Our starting design is a 124-residue nanobody that has no settled position on its target, the PTS sugar transporter subunit IIB from Anaerolineae. Nobody has measured binding here: every structure and outcome comes from a model that predicts structures.

The target reads: MAKKIKIVTVCGCGLGSSLMAAQTIDKIVKEFGLTPKIEASDVGTAKGYASDIIITTTMLKSRVGEVPGTPVLAVKSFMNEDELREVMRPHLEEFKKKHNL

The starting nanobody reads: QVQLVESGGGLVQAGDSLTLSCAASGRTDSIDAIGWFRQHPGKEREFVASIYFKWDLLYYADSVKGRFTISRDDVKNMVYLQMNSLKPEDTAVYYCAAIVDLDVEKGRYEYKYWGQGTQVTVSS

Structure prediction before any mutation:
């Protein structure tokens, strides 16, 4: 099954930081045997995307708010790979279980 | 080397939709990203949207979010810009451009190859 996991990121950062975050998230998702599709967004538009996971910062989480049916994850920094992996792990495992992967 | 050719421009009315195409040829396997830029009369070229192939990462300028969509057909070596809800302010020459030496850690993400442009004119 070739289902991609759709991930929206909200960091309030520039292109360079968004590319670094995408590279790190891609690495983590592939460690779980999944293929990601990643879109960088902002606080005002993140809820409008159909996604499986939204990842933002602890500073922006309350502004992103809750999205029914979609976990909104928070990290202190998108540059901390270990933090990202541990925050994402239960949700990547749940995605695999939900789709028999 | 890489060659890029834009097509699909034209004259439309405010509120209309239009799809631009970017055809890539040459060493297309070396392309890491395609971006769309536009140049308004008398202004400098400005970023519109980009797609980074390795991650399927999409990135949009604020002025076009929700109205424009970038997409790719890697079998045909085509990248598209779907433009909806067009406004007179979208009138510009639109260019596609390619990154071939992307190095995120060194901050190298400059567009090296450029098309010749296609005119989009939106009348009120």
């Amino acid at each position: 099954m070739a289902k991609k996991i759709k991930i929206v990121t909200v960091c309030g950062c520039g292109l360079g930081s968004s590319l670094m975050a995408a590279q790190t998230i891609d690495k983590i998702v592939k460690e779980f045997g999944l293929t990601p599709k990643i879109e960088a967004s902002d606080v005002g538009t993140a809820k409008g995307y159909a996604s499986d996971i939204i990842i933002t910062t602890t500073m922006l989480k309350s502004r992103v708010g809750e999205v029914p049916g979609t976990p909104v994850l928070a990290v202190k920094s998108f540059m901390n790979e270990d933090e990202l992996r541990e925050v994402m792990r239960p949700h990547l495992e749940e995605f695999k279980k939900k789709h028999n992967l | 080397q890489v060659q890029l050719v834009e097509s699909g421009g034209g004259l439309v009315q405010a509120g209309d939709s239009l799809t631009l195409s970017c055809a890539a040829s040459g060493r297309t396997d070396s392309i890491d990203a395609i971006g769309w830029f536009r140049q308004h009369p008398g202004k400098e070229r400005e970023f519109v949207a980009s797609i980074y192939f390795k991650w399927d990462l999409l990135y949009y300028a604020d002025s076009v979010k929700g109205r424009f969509t970038i997409s790719r057909d890697d079998v045909k070596n085509m990248v598209y810009l779907q433009m909806n809800s067009l406004k007179p302010e979208d009138t510009a020459v639109y260019y596609c451009a390619a990154i071939v030496d992307l190095d995120v850690e060194k901050g190298r993400y400059e567009y090296k190859y450029w098309g010749q442009g296609t005119q989009v004119t939106v009348s009120s």

We number straight along each chain, without an antibody numbering scheme. All swaps are in the binder.

How does V104L with Y109R, both in the CDR3 loop, compare with the starting design? It is predicted to do worse. One swap lengthens a hydrophobic side chain and the other trades a ring for a positive charge, but neither design docks reliably, so contacts cannot tell us why. We keep the start.

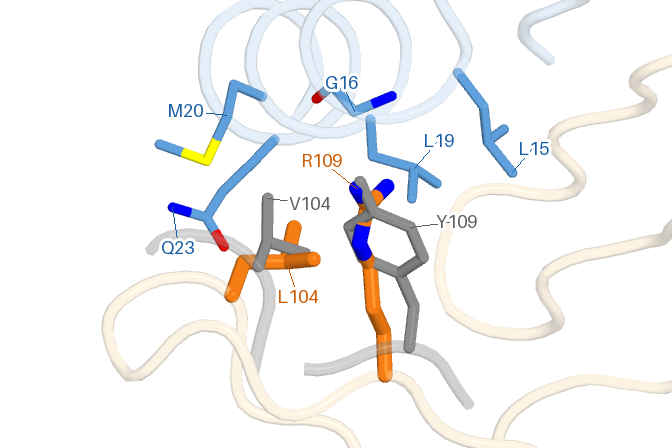
V104L and Y109R near target L15, L19 and M20, with old side chains gray, new ones orange and target residues blue. Only one of the repeated predictions is pictured each time, with dashes for its possible hydrogen bonds; the text counts only contacts that most of the models share.

What is the verdict on Y52H in the CDR2 loop together with Y109F? Unfavorable, with weaker predicted binding. Position 52 gets a smaller, more polar ring and position 109 loses a hydroxyl. The placement remains too uncertain to explain the result, and the start stands.

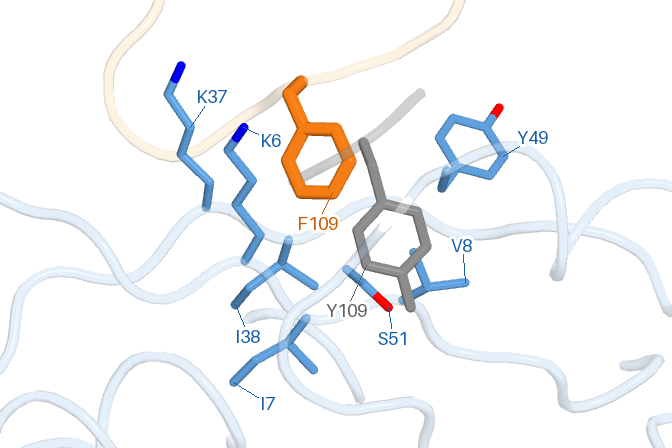
Y109F, with the old binder laid onto the new pose, near target V8, K37, I38 and Y49.

Should we expect W55Y and L58I, both in CDR2, to boost binding? No, expect a decline. Even these conservative swaps, one aromatic for another and leucine for its isomer, carry a cost. We still have no trustworthy interface to inspect, and we drop both.

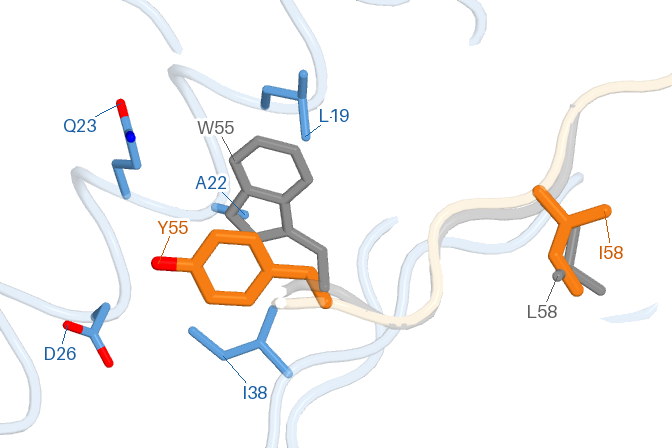
W55Y and L58I, with the old binder laid onto the new pose, near target L19, Q23, D26 and I38.

Is D56N with Y59M, again in CDR2, predicted to improve on the start? Yes, it is an improvement, and the nanobody now takes up a definite position. N56 hydrogen bonds to the backbone of target P36, rests against K37 and pairs backbone to backbone with I38, all along a target strand. M59 touches target L15 on a helix and A40 on the strand.

A neutral amide and a flexible hydrophobic chain plausibly suit these spots, though this round cannot divide the credit. Both enter the best design so far.

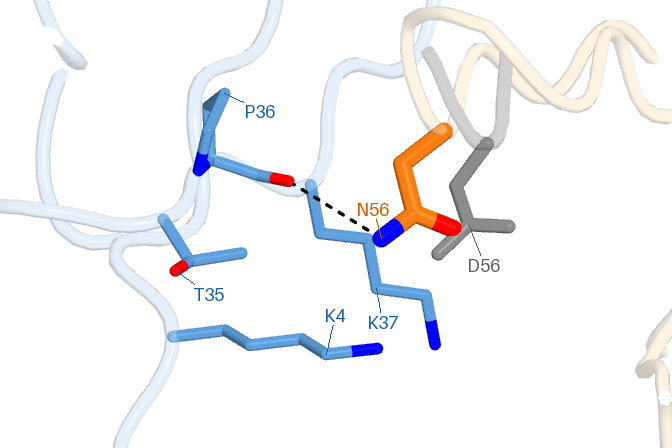
D56N beside target K4, P36 and K37.

Is binding preserved when we add L57F? It is preserved and, by prediction, greatly improved. The leucine touches target A22, I38 and E39. The phenylalanine keeps A22 and I38, gives up E39 and reaches S18, L19 and A40. The larger ring seems to fill the mostly hydrophobic space between helix and strand more completely. We carry F57 forward.

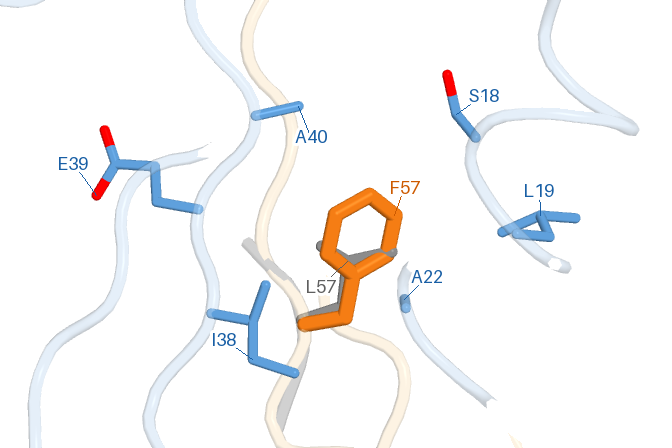
L57F among target S18, L19, A22, I38 and A40.

How does the reversal N56D compare with the best design so far? It is predicted to underperform. The aspartate gains a salt bridge to target K4 and keeps the contacts with K37 and I38, but loses the hydrogen bond to the P36 backbone. Binder K54 also lets go of target K30, and binder L58 of target K37.

Asparagine can donate a hydrogen bond to a backbone carbonyl and aspartate cannot, which may matter more here than pairing charges. N56 stays.

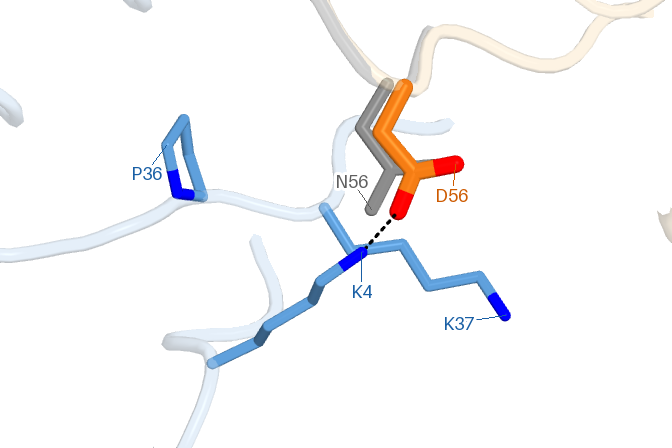
N56D beside target K4, P36 and K37.

What is the verdict on W55T with V104Y? Strongly unfavorable: predicted binding is far weaker. Beforehand, W55 lies along the target helix over L19, A22, Q23 and D26, while V104 meets target L19 and M20. Afterward, the binder has no dependable placement. Losing the broad ring could be responsible, as could crowding at 104, and we take neither swap.

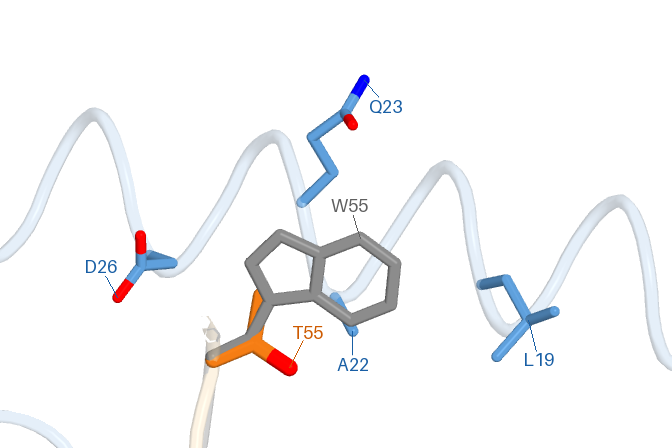
W55T, with the variant laid onto the earlier design's pose, near target L19, A22, Q23 and D26.

Should we expect a boost from K54R with M59E? No, expect a steep decline. In the best design so far, the backbone of K54 hydrogen bonds to target K30, and M59 sits against target L15 and A40. The variant no longer docks convincingly. A carboxylate between those nonpolar residues is a reasonable suspect, but we cannot separate its effect from the arginine's. Both are set aside.

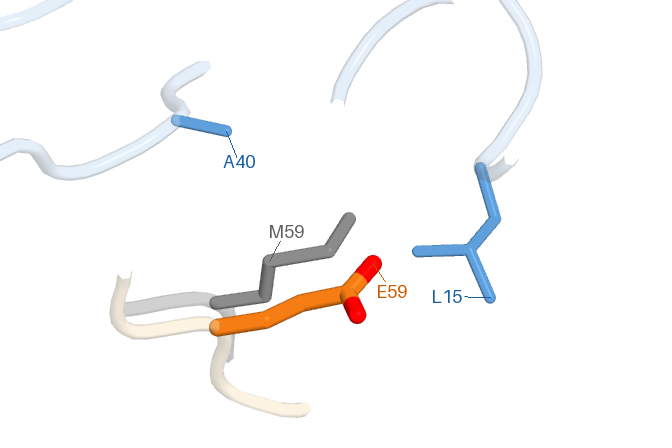
M59E with target L15 and A40.

Is Y109F on its own predicted to be an improvement? No, it is a large step backward. Both rings lie against target L15, G16 and L19, so the contacts do not explain the loss. Since only the hydroxyl differs, we can infer that it matters without knowing how. We keep the tyrosine.

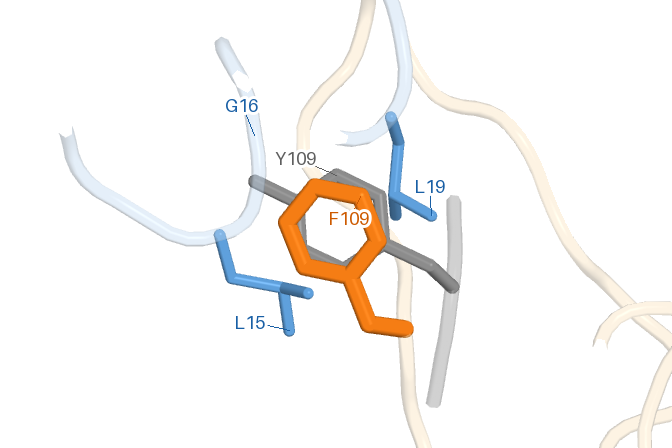
Y109F against target L15, G16 and L19.

Does binding hold up with V104I? No, the model has it reduced. Isoleucine touches target L19 and M20 just as valine does, but other contacts disappear: binder W55 with target L19, binder E105 with target M20, and the bond from binder K54 to target K30. One extra carbon may be enough to nudge the binder out of a close fit. Valine remains.

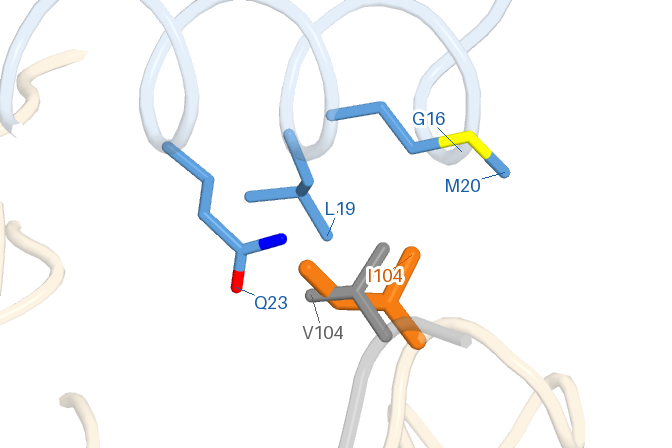
V104I near target G16, L19, M20 and Q23.

How does Y52G with W55H measure up to the best design so far? It is predicted to fall far short. Y52 and W55 both cover target L19, and W55 continues along the helix to D26. With one side chain removed and the other smaller and more polar, the model cannot place the binder with confidence. Lost cover over the helix is a likely cause, though either swap could dominate. Neither is kept.

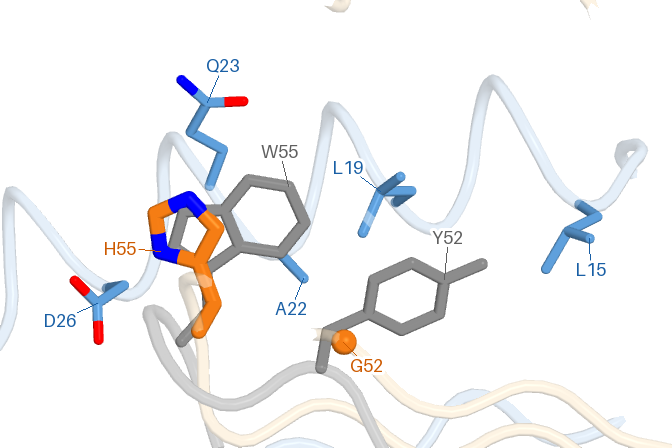
Y52G and W55H near target L15, L19, A22, Q23 and D26.

What is the verdict on L58F? Favorable, with stronger predicted binding. Like the leucine, F58 lies against target K37 and E39 while its backbone hydrogen bonds to those of I38 and A40. Its neighbor F57 shifts, gaining target E39 and losing S18. The contacts at 58 are unchanged, so we can only suggest that a flat ring covers the long lysine and glutamate side chains better. F58 joins the best design so far.

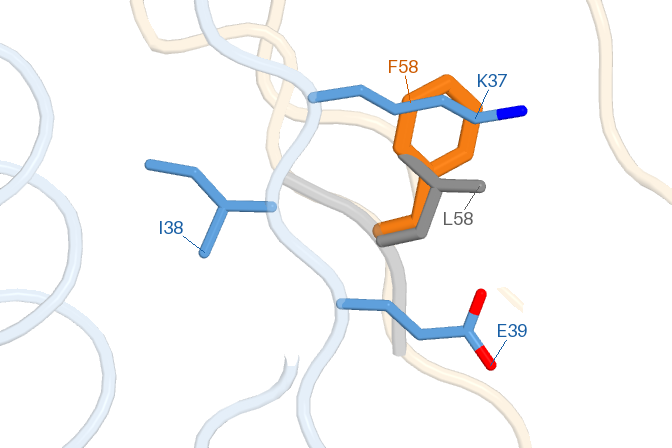
L58F beside target K37, I38 and E39.

Should we expect M59W with V104Y to strengthen binding? No, expect a sharp drop. M59 fits against target L15 and A40, and V104 against target L19 and M20. With bulky rings at both positions, the docking becomes uncertain, perhaps through crowding. V104Y has now appeared in two poor rounds, but never alone, so its share is unknown. We discard the pair.

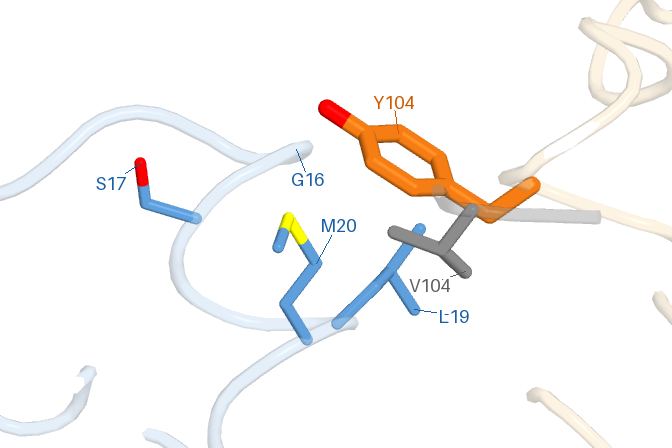
V104Y near target G16, S17, L19 and M20.

Does the model count F57S as an improvement? No, as a major setback. F57 spans target L19 and A22 on the helix and I38, E39 and A40 on the strand. With serine, no reliable binding position emerges. A small polar side chain presumably leaves that space unfilled, which agrees with the earlier gain from leucine to phenylalanine. F57 stays.

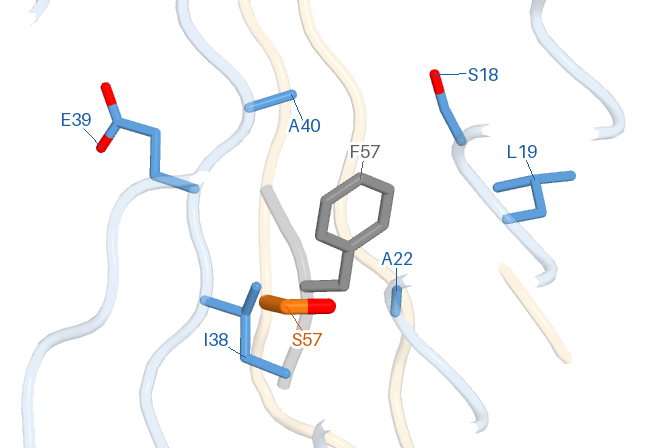
F57S, with the variant laid onto the earlier design's pose, among target L19, A22, I38 and A40.

Is binding preserved with F57L and F58A together? No, it is predicted to be much reduced. L57 touches target S18, L19 and A40 but misses A22, I38 and E39. A58 makes no lasting contact, so even its backbone pairing with the strand is gone. Binder Y52 picks up target L15, while binder K54 and E105 lose target K30 and M20, respectively.

Leucine has already fared worse than phenylalanine at 57, so we cannot lay the whole loss on alanine. We retain both rings.

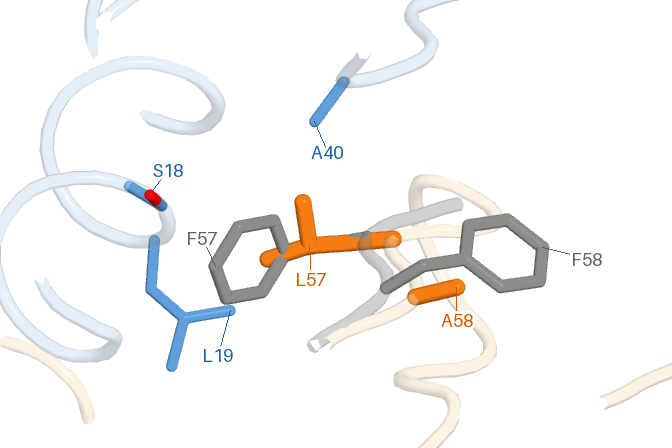
F57L and F58A, with the old binder laid onto the new pose, near target S18, L19 and A40.

How does K54I compare with the best design so far? It is predicted to do far worse. The hydrogen bond to target K30 disappears, and the isoleucine only grazes target D26 and K30. Binder F57 also loses target E39, and binder M59 loses target A40. Since the lost bond comes from the binder's backbone, the branched side chain may act by changing the shape of the loop. We keep K54.

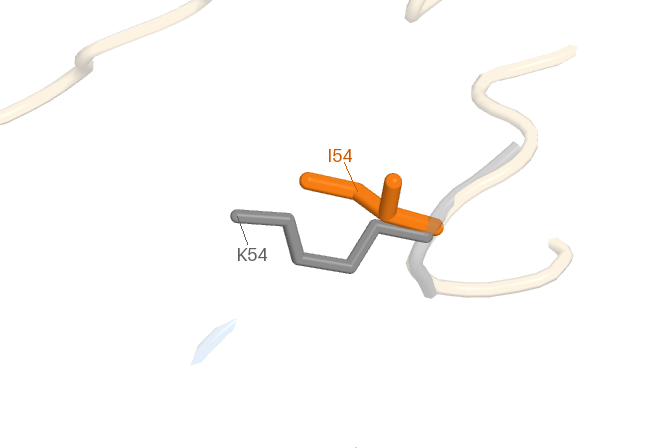
K54I, with no target residue near enough to be drawn.

The best design overall therefore carries D56N, L57F, F58 in place of L58, and Y59M. It is predicted to bind far better than the start, with a confidently modelled interface.

Its sequence is: QVQLVESGGGLVQAGDSLTLSCAASGRTDSIDAIGWFRQHPGKEREFVASIYFKWNFFMYADSVKGRFTISRDDVKNMVYLQMNSLKPEDTAVYYCAAIVDLDVEKGRYEYKYWGQGTQVTVSS

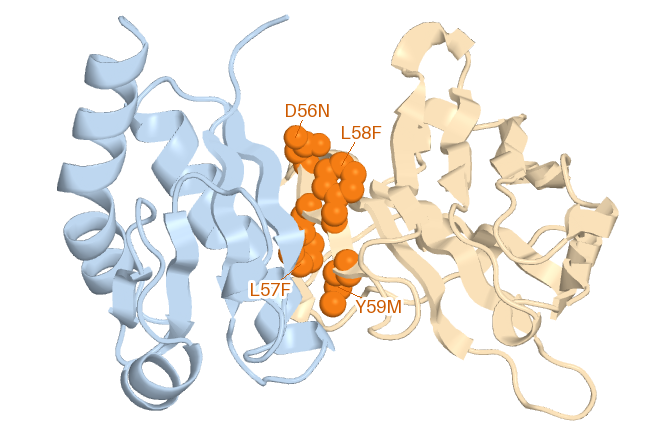
The whole final complex, with the target pale blue, the binder pale orange and the side chains that differ from the start as orange spheres.

So what does this target want from a binder? The predictions favor a CDR2 that pairs its backbone with the target strand from P36 to A40 while covering the neighboring helix. On the binder, that means a neutral hydrogen bond donor at N56, a large hydrophobic ring at F57 between helix and strand, and another ring at F58 over target K37 and E39. Lysine is preferred to isoleucine at 54. The flexible, nonpolar M59 and the aromatic Y52 and W55 also belong to the favored design, though they are tested only in paired swaps.

In CDR3, the predictions favor a compact V104 against target L19 and M20, and Y109, hydroxyl included, over target L15, G16 and L19. They argue against shrinking 57, lengthening 104, or putting aspartate at 56, even for a salt bridge. Less certainly, they also discourage charge or bulk at 59 and smaller side chains at 52, 55 and 58.